# Reshaping a minibinder against hypoxanthine phosphoribosyltransferase

The target is hypoxanthine phosphoribosyltransferase from a Bacteroidota bacterium: MNKRVKLWDRYFELFLSEEQIHERVKAIARELNKDYLGKRPIFVAVLNGSVHFASDITRFFHDKCELSFVKYTSYQGLQSTGKLQRLLGMQENIFGRHVILIEDIVDSGLTVAGICEELATFEPLSLRVATLLYKPKARIHPIKPDYVGFEIANDFVVGYGLDYNGLGRNLSEIYRSV

The starting binder has 76 residues: MYFTEEQEEAIKKRLLKIKKEGSGKGSPKYKEYKKIAKELREKYKDKFDDPNLSEEERKKMMQEFFSEFLELLDKQ

Co-folded model of the target and the binder:
Amino acid sequence: MNKRVKLWDRYFELFLSEEQIHERVKAIARELNKDYLGKRPIFVAVLNGSVHFASDITRFFHDKCELSFVKYTSYQGLQSTGKLQRLLGMQENIFGRHVILIEDIVDSGLTVAGICEELATFEPLSLRVATLLYKPKARIHPIKPDYVGFEIANDFVVGYGLDYNGLGRNLSEIYRSV
Amino acid sequence: MYFTEEQEEAIKKRLLKIKKEGSGKGSPKYKEYKKIAKELREKYKDKFDDPNLSEEERKKMMQEFFSEFLELLDKQ
Repeated sequence: MNKRVKLWDRYFELFLSEEQIHERVKAIARELNKDYLGKRPIFVAVLNGSVHFASDITRFFHDKCELSFVKYTSYQGLQSTGKLQRLLGMQENIFGRHVILIEDIVDSGLTVAGICEELATFEPLSLRVATLLYKPKARIHPIKPDYVGFEIANDFVVGYGLDYNGLGRNLSEIYRSV
Repeated sequence: MYFTEEQEEAIKKRLLKIKKEGSGKGSPKYKEYKKIAKELREKYKDKFDDPNLSEEERKKMMQEFFSEFLELLDKQ
């Protein structure tokens, strides 16, 4: 029987184990180590969902780097507005820096594209996107992540930073709604 | 770091000013700025990406990049 958890009114079954997640995150970190050797990148993690991914990526990154956090929300929560409200901005100056934006999940691409546009205003030397999860069939904006942990179907998922109404972020594994 | 706090504040202040004064992304002035800015970033990115660069060499290049970019911003 597949492992299950209940969060509020919904049941979730095990989808990606902790071992699968860590092995993939280590592989991404190795790619990043190779691509950013000697460049001292700054990782910009988008709160709250990327917290575990950002922590693990930077712990497996074996060269000099910096880590910062940002937090955005969209007015009304609807993609039709396309607007983002910055709730927590970066303290670091990213002018002339190699920047890696860290997301938990990219689906429509609208949120990540908006954040990239905001960061680009400060003229980083480069800007790339690393996401743990990617839903390519949900894509609306043409942006594509540069580093992808797992390509997944349009399932609703929780765990490893992802939540359902505030719960589930602390789960060490990723579960999908049944 | 590659830049002093004063340098960082100066560049940030000018970048925000250009964003405000550009009237939106479609203006000819803003488009010309972005084209030149991209060319400048590409010029220094190739030099910066050399894995054999010392930290002193990286700092010197970033100071040159800062100076050229500040000139660009001050022409806007």

The site combines exposed hydrophobic target residues (F95, F122 and L125) with acidic ones (E117 and E123) and basic ones (K39, R40, K64 and R97). The binder meets it with three helices and their adjoining loops.

All structures and binding effects here are computational predictions, with no experimental measurements behind them. Each variant makes substitutions in the working design, meaning the best binder so far, and is compared with it.

## 1. I11→L, L16→I and K45→R

Were the binder to take on I11→L, L16→I and K45→R, the predicted result would be a large loss of binding. Originally, binder I11 rests on target F95, L16 on target F122, and K45 on target H98 and L125. The variant cannot be placed reliably, so the cause is unclear. Even conservative substitutions can be costly together.

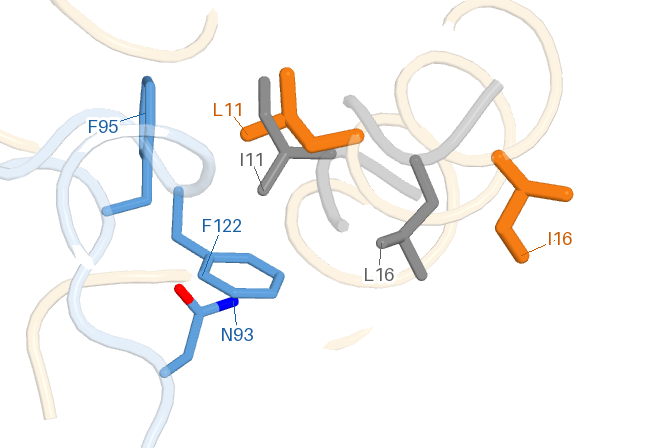
I11→L and L16→I are overlaid on the earlier pose near target N93, F95 and F122, with old side chains gray, new ones orange and target residues blue. In every panel, a dashed line is a polar contact in that particular model; the discussion ignores those that don't recur across predictions.

## 2. K19→Y

For binding to the target, K19→Y is predicted to be very harmful. Binder K19 forms a salt bridge with target E118 and lies against target T121. With tyrosine, no dependable binding geometry emerges. A flexible, positive side chain plausibly suits this acidic edge better than a neutral ring.

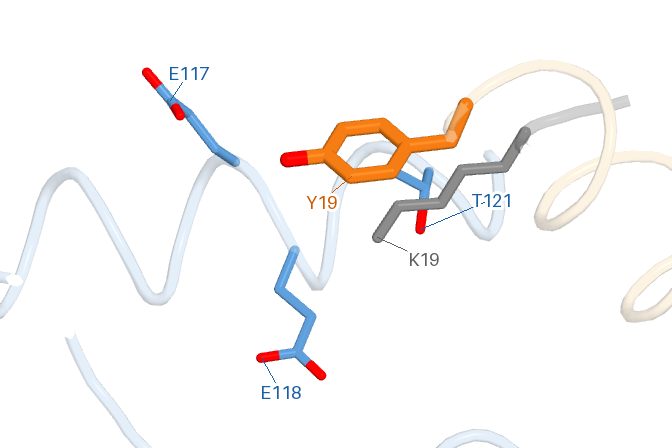
K19→Y is shown with target E117, E118 and T121.

## 3. L15→M, K19→F and Y33→I

The sequence containing L15→M, K19→F and Y33→I is expected to bind far more loosely. Binder L15 originally touches target F122 and E123. The other substitutions remove the charge that pairs with target E118 and the tyrosine that hydrogen-bonds to target E123. Either loss could matter, but neither is isolated and the new contacts are uncertain.

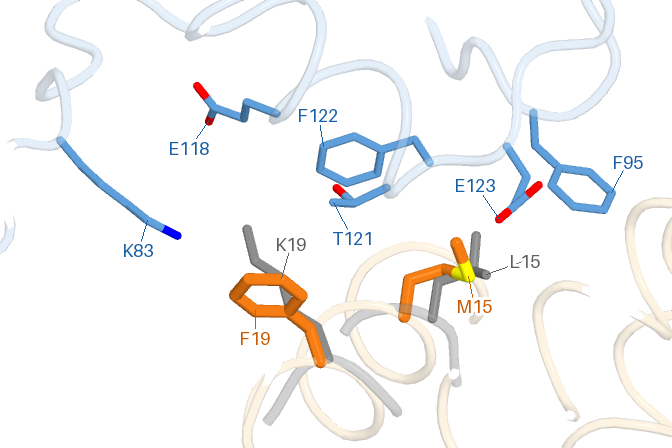
L15→M and K19→F appear near target F95, E118, T121, F122 and E123.

## 4. F69→M

Were the binder to take on F69→M, modelled binding would fall sharply. Binder F69, in the third helix, presses against target F95 and E123, whereas the methionine variant has no trustworthy placement. Methionine is also hydrophobic, which suggests that the ring's breadth and rigidity matter. The starting sequence remains the working design.

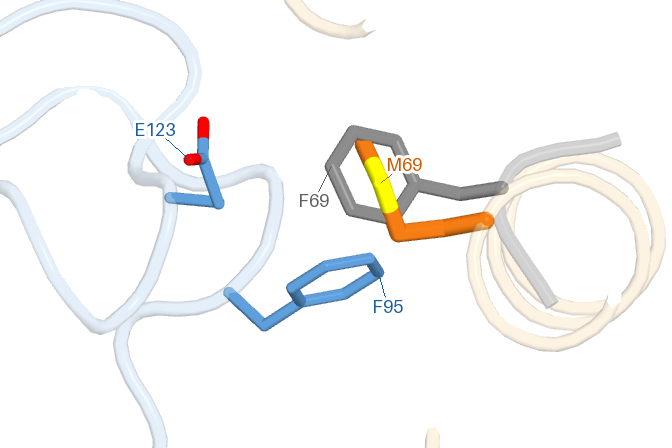
F69→M is shown beside target F95 and E123.

## 5. F48→L, E55→D and R58→Y

For binding to the target, the combination of F48→L, E55→D and R58→Y is predicted to be highly beneficial. Binder E55 has no lasting partner, but D55 forms salt bridges with target R40 and K64. Binder R58 only grazes target G38, while Y58 lies against target R40 and hydrogen-bonds to target R97. At position 48, leucine keeps the contact with target L125 and gives up target K39 and H98.

Removing a positive charge and engaging a carboxylate probably suits this basic patch, though no single substitution can claim the gain. Elsewhere, the binder's N-terminal region gains contacts with target N93 and R97, while its first helix loses some packing. All three substitutions enter the working design.

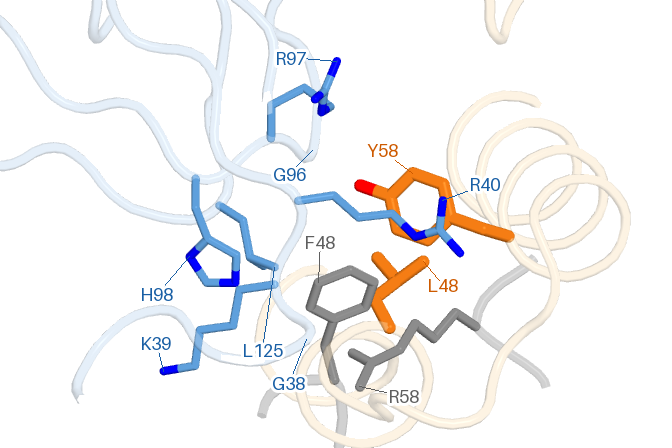
F48→L and R58→Y are shown with target K39, R40, R97, H98 and L125.

## 6. Y58→W

The sequence containing Y58→W is computed to bind much more loosely. Tyrosine's contacts with target R40 and R97 give way to an unresolved arrangement. Tryptophan is bulkier and lacks the hydroxyl, so aromatic character alone seems insufficient here.

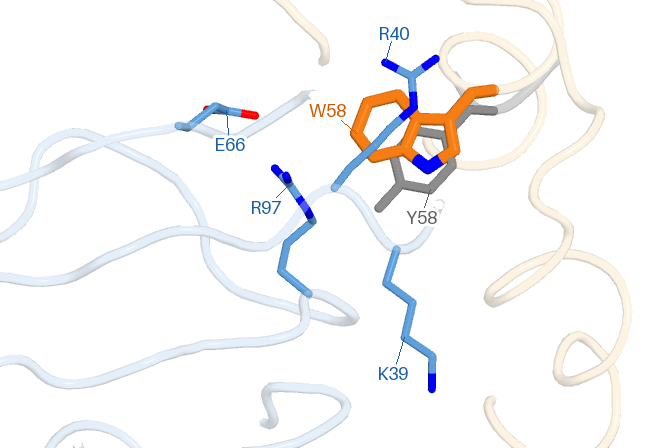
Y58→W appears among target K39, R40, E66 and R97.

## 7. K19→Q, A37→L and Y58→P

Were the binder to take on K19→Q, A37→L and Y58→P, a large loss of binding would be expected. In the working design, K19 touches target T121, A37 skims target E123, and Y58 engages target R40 and R97. The variant yields no credible complex. Proline removes the aromatic ring and may disturb the third helix, although the other substitutions could contribute.

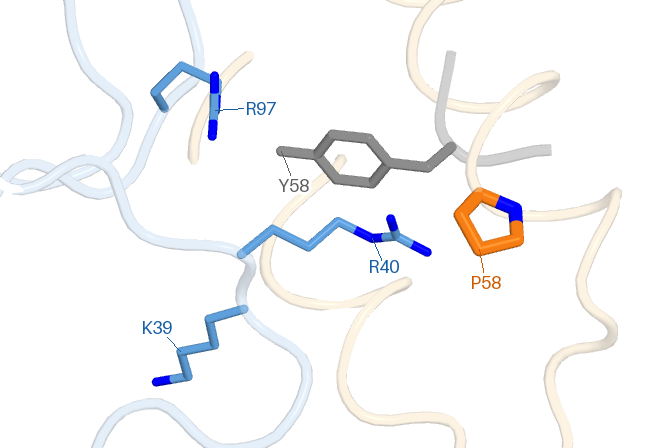
Y58→P is overlaid on the earlier pose beside target K39, R40 and R97.

## 8. M1→K, E8→D and L15→F

For binding to the target, M1→K, E8→D and L15→F together are predicted to be beneficial. Binder L15 now touches only target F122, whereas F15 also reaches target E123. Binder D8 preserves the hydrogen bond and packing with target N93, and position 1 loses a faint contact with target E92. The broader ring is a plausible source of the gain, but it is not tested alone. All three are carried forward.

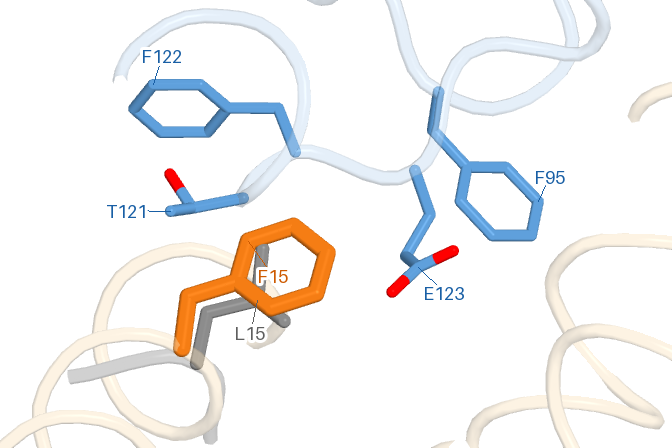
L15→F is shown with target F95, T121, F122 and E123.

## 9. L48→Q

The sequence containing L48→Q is expected to bind far more loosely. Binder L48, at the end of the second helix, lightly brushes target G38, G96 and L125. Glutamine touches target L125 and hydrogen-bonds to the backbone of target G96. Despite added packing elsewhere, binder Y33 and Y58 lose their hydrogen bonds to target E123 and R97, respectively. The new bond may not repay that rearrangement or the cost of stripping water from an amide.

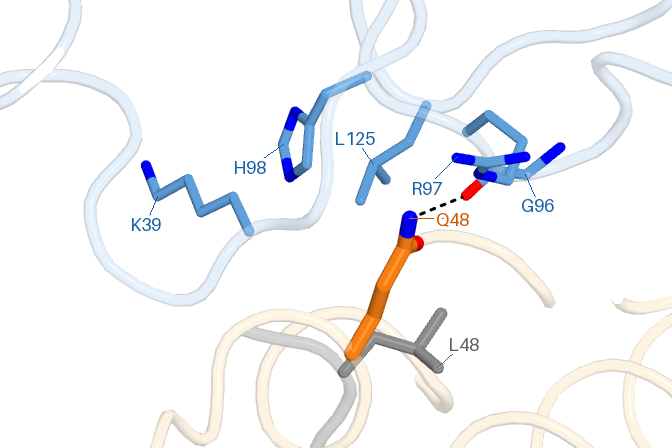
L48→Q appears with target K39, G96, R97, H98 and L125.

## 10. Y33→P

Were the binder to take on Y33→P, the computed result would be a loss of binding. Binder Y33 both rests against and hydrogen-bonds to target E123, which proline hardly reaches. Binder K34 also loses its salt bridge to that glutamate. Proline lacks a backbone amide hydrogen, so it may unsettle the second helix as well.

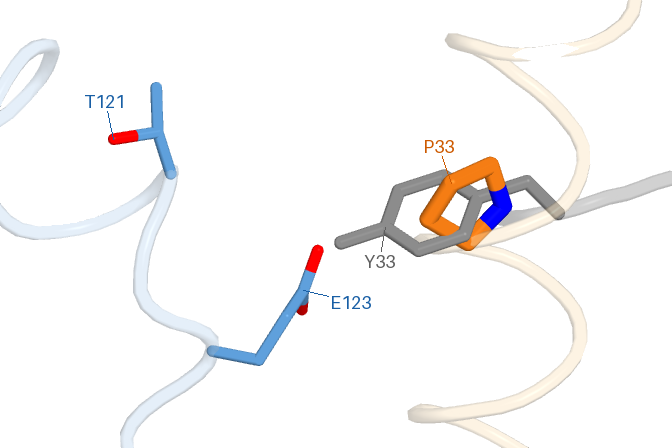
Y33→P is shown near target T121 and E123.

## 11. L48→A

For binding to the target, L48→A is predicted to be harmful. Like leucine, alanine makes only glancing contacts, here with target G38, K39 and L125. Binder K45 loses its packing against target L125, although its unfavorable approach to target K39 also disappears and some packing forms elsewhere. These mixed changes do not clearly explain the loss. Together with the glutamine result, the outcome suggests a preference for a medium-sized hydrophobic side chain.

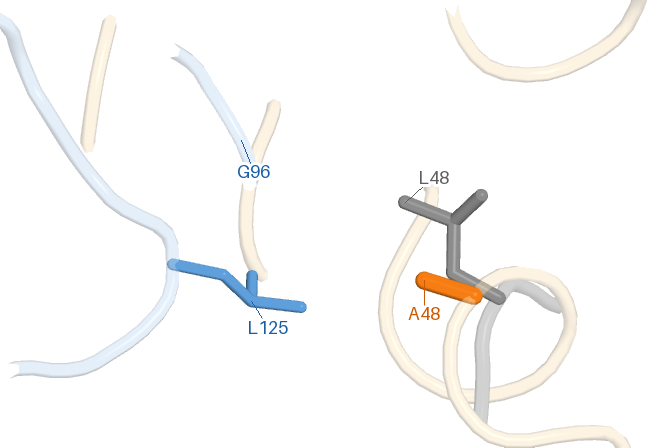
L48→A is shown beside target G96 and L125.

## 12. E68→D

The sequence containing E68→D is predicted to bind more tightly. Neither residue holds a steady contact with the target from this position in the third helix. Elsewhere, binder L16 gains packing against target F122, and binder F65 against target L125. The effect is presumably indirect, by a route the contacts do not reveal. D68 joins the working design.

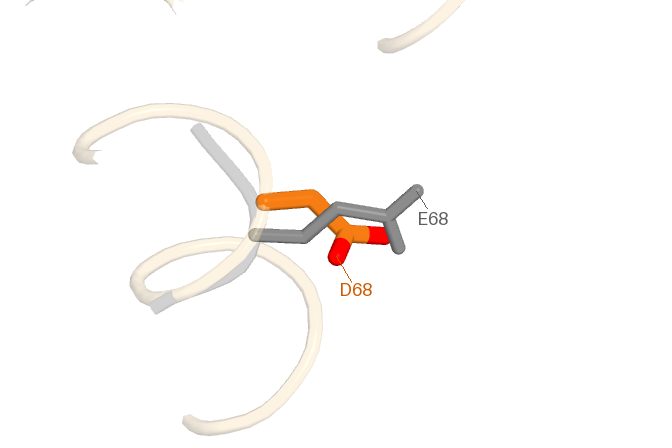
E68→D is shown with no target residue close enough to draw.

## 13. I11→L, K35→R and D50→N

Were the binder to take on I11→L, K35→R and D50→N, modelled binding would drop steeply. Binder I11 sits on target F95, but L11 meets target N93 and F122 instead. Binder F15 loses target F95 and E123, though other contacts form elsewhere. Position 35 still has no stable partner, and position 50 still grazes target G38. Leucine's different branching may disrupt packing around target F95. That would also fit variant 1, but neither variant isolates it.

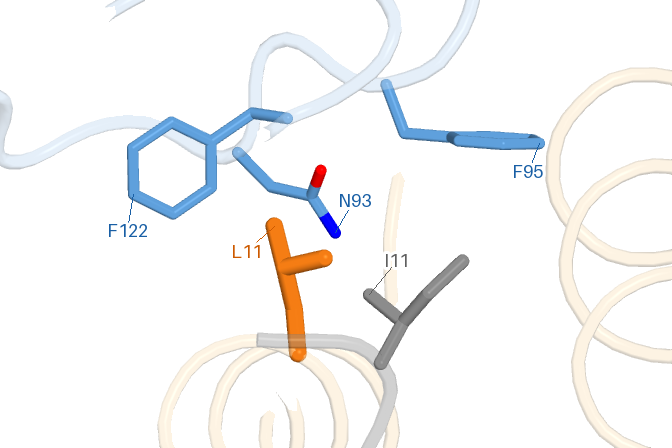
I11→L appears with target N93, F95 and F122.

## 14. R14→K, K35→R and S67→A

For binding to the target, R14→K, K35→R and S67→A are predicted to be essentially inconsequential. None of these positions engages the target consistently, before or after. This hints that K35→R is not the main problem in variant 13. The working design stays unchanged.

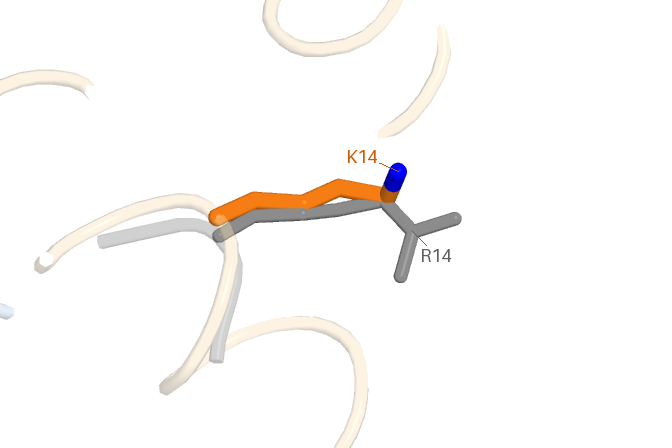
R14→K is shown with no target residue near enough to include.

## 15. D8→A, D49→E and Y58→R

The sequence containing D8→A, D49→E and Y58→R is expected to bind much more loosely. Binder A8 still touches target N93 but loses the hydrogen bond. Binder E49 keeps the salt bridge to target K39 but not the hydrogen bond to target H98. Binder R58 only skims target G38, K39 and R40, where like charges may repel it. New contacts form at binder Y2 and I11, but binder F15 loses target F95, F122 and E123. The damage cannot be assigned to one substitution, and none is kept.

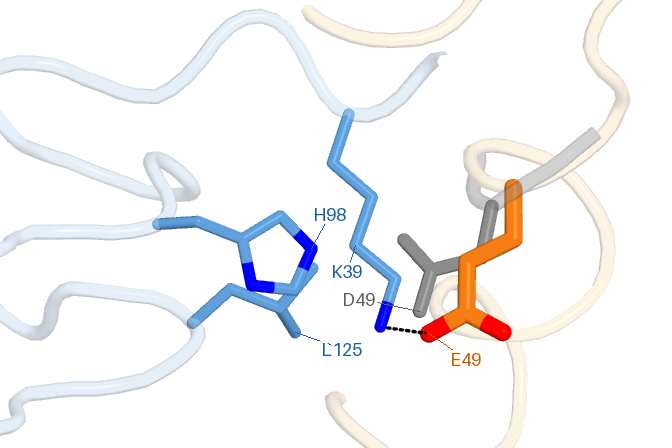
D49→E is shown with target K39, H98 and L125.

## The final design

The best design is variant 12, which carries M1→K, E8→D, L15→F, F48→L, E55→D, R58→Y and E68→D. It is predicted to bind far better than the starting binder, through a confidently modelled interface.

Its sequence is: KYFTEEQDEAIKKRFLKIKKEGSGKGSPKYKEYKKIAKELREKYKDKLDDPNLSDEEYKKMMQEFFSDFLELLDKQ

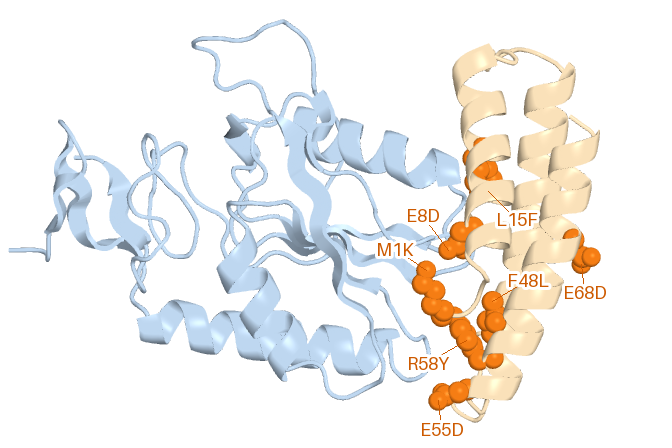
The final complex has the target in pale blue and the binder in pale orange, with side chains that differ from the start as orange spheres.

## What this target wants from a binder

The predictions favor close hydrophobic cover over target F95 and F122, supplied by binder F3, I11, F15, L16, F65, F66 and F69. Shape appears to matter, with the clearest evidence for a ring at position 69.

Around that core, they favor complementary polar groups. Binder Y33, K34 and R41 surround target E123, binder K25 pairs with target E117, and lysine is preferred at nearby position 19. Binder D8 hydrogen-bonds to target N93. On the basic side, binder D49 and D55 pair with target K39, R40 and K64, while binder Y58 lies against target R40. Leucine at 48 and aspartate at 68 are favored despite little or no direct contact.

The predictions argue against proline in the contacting helices, glutamine or alanine at 48, and replacing tyrosine at 58. They also counsel caution with apparently conservative swaps near target F95, where similar chemistry need not give a similar fit.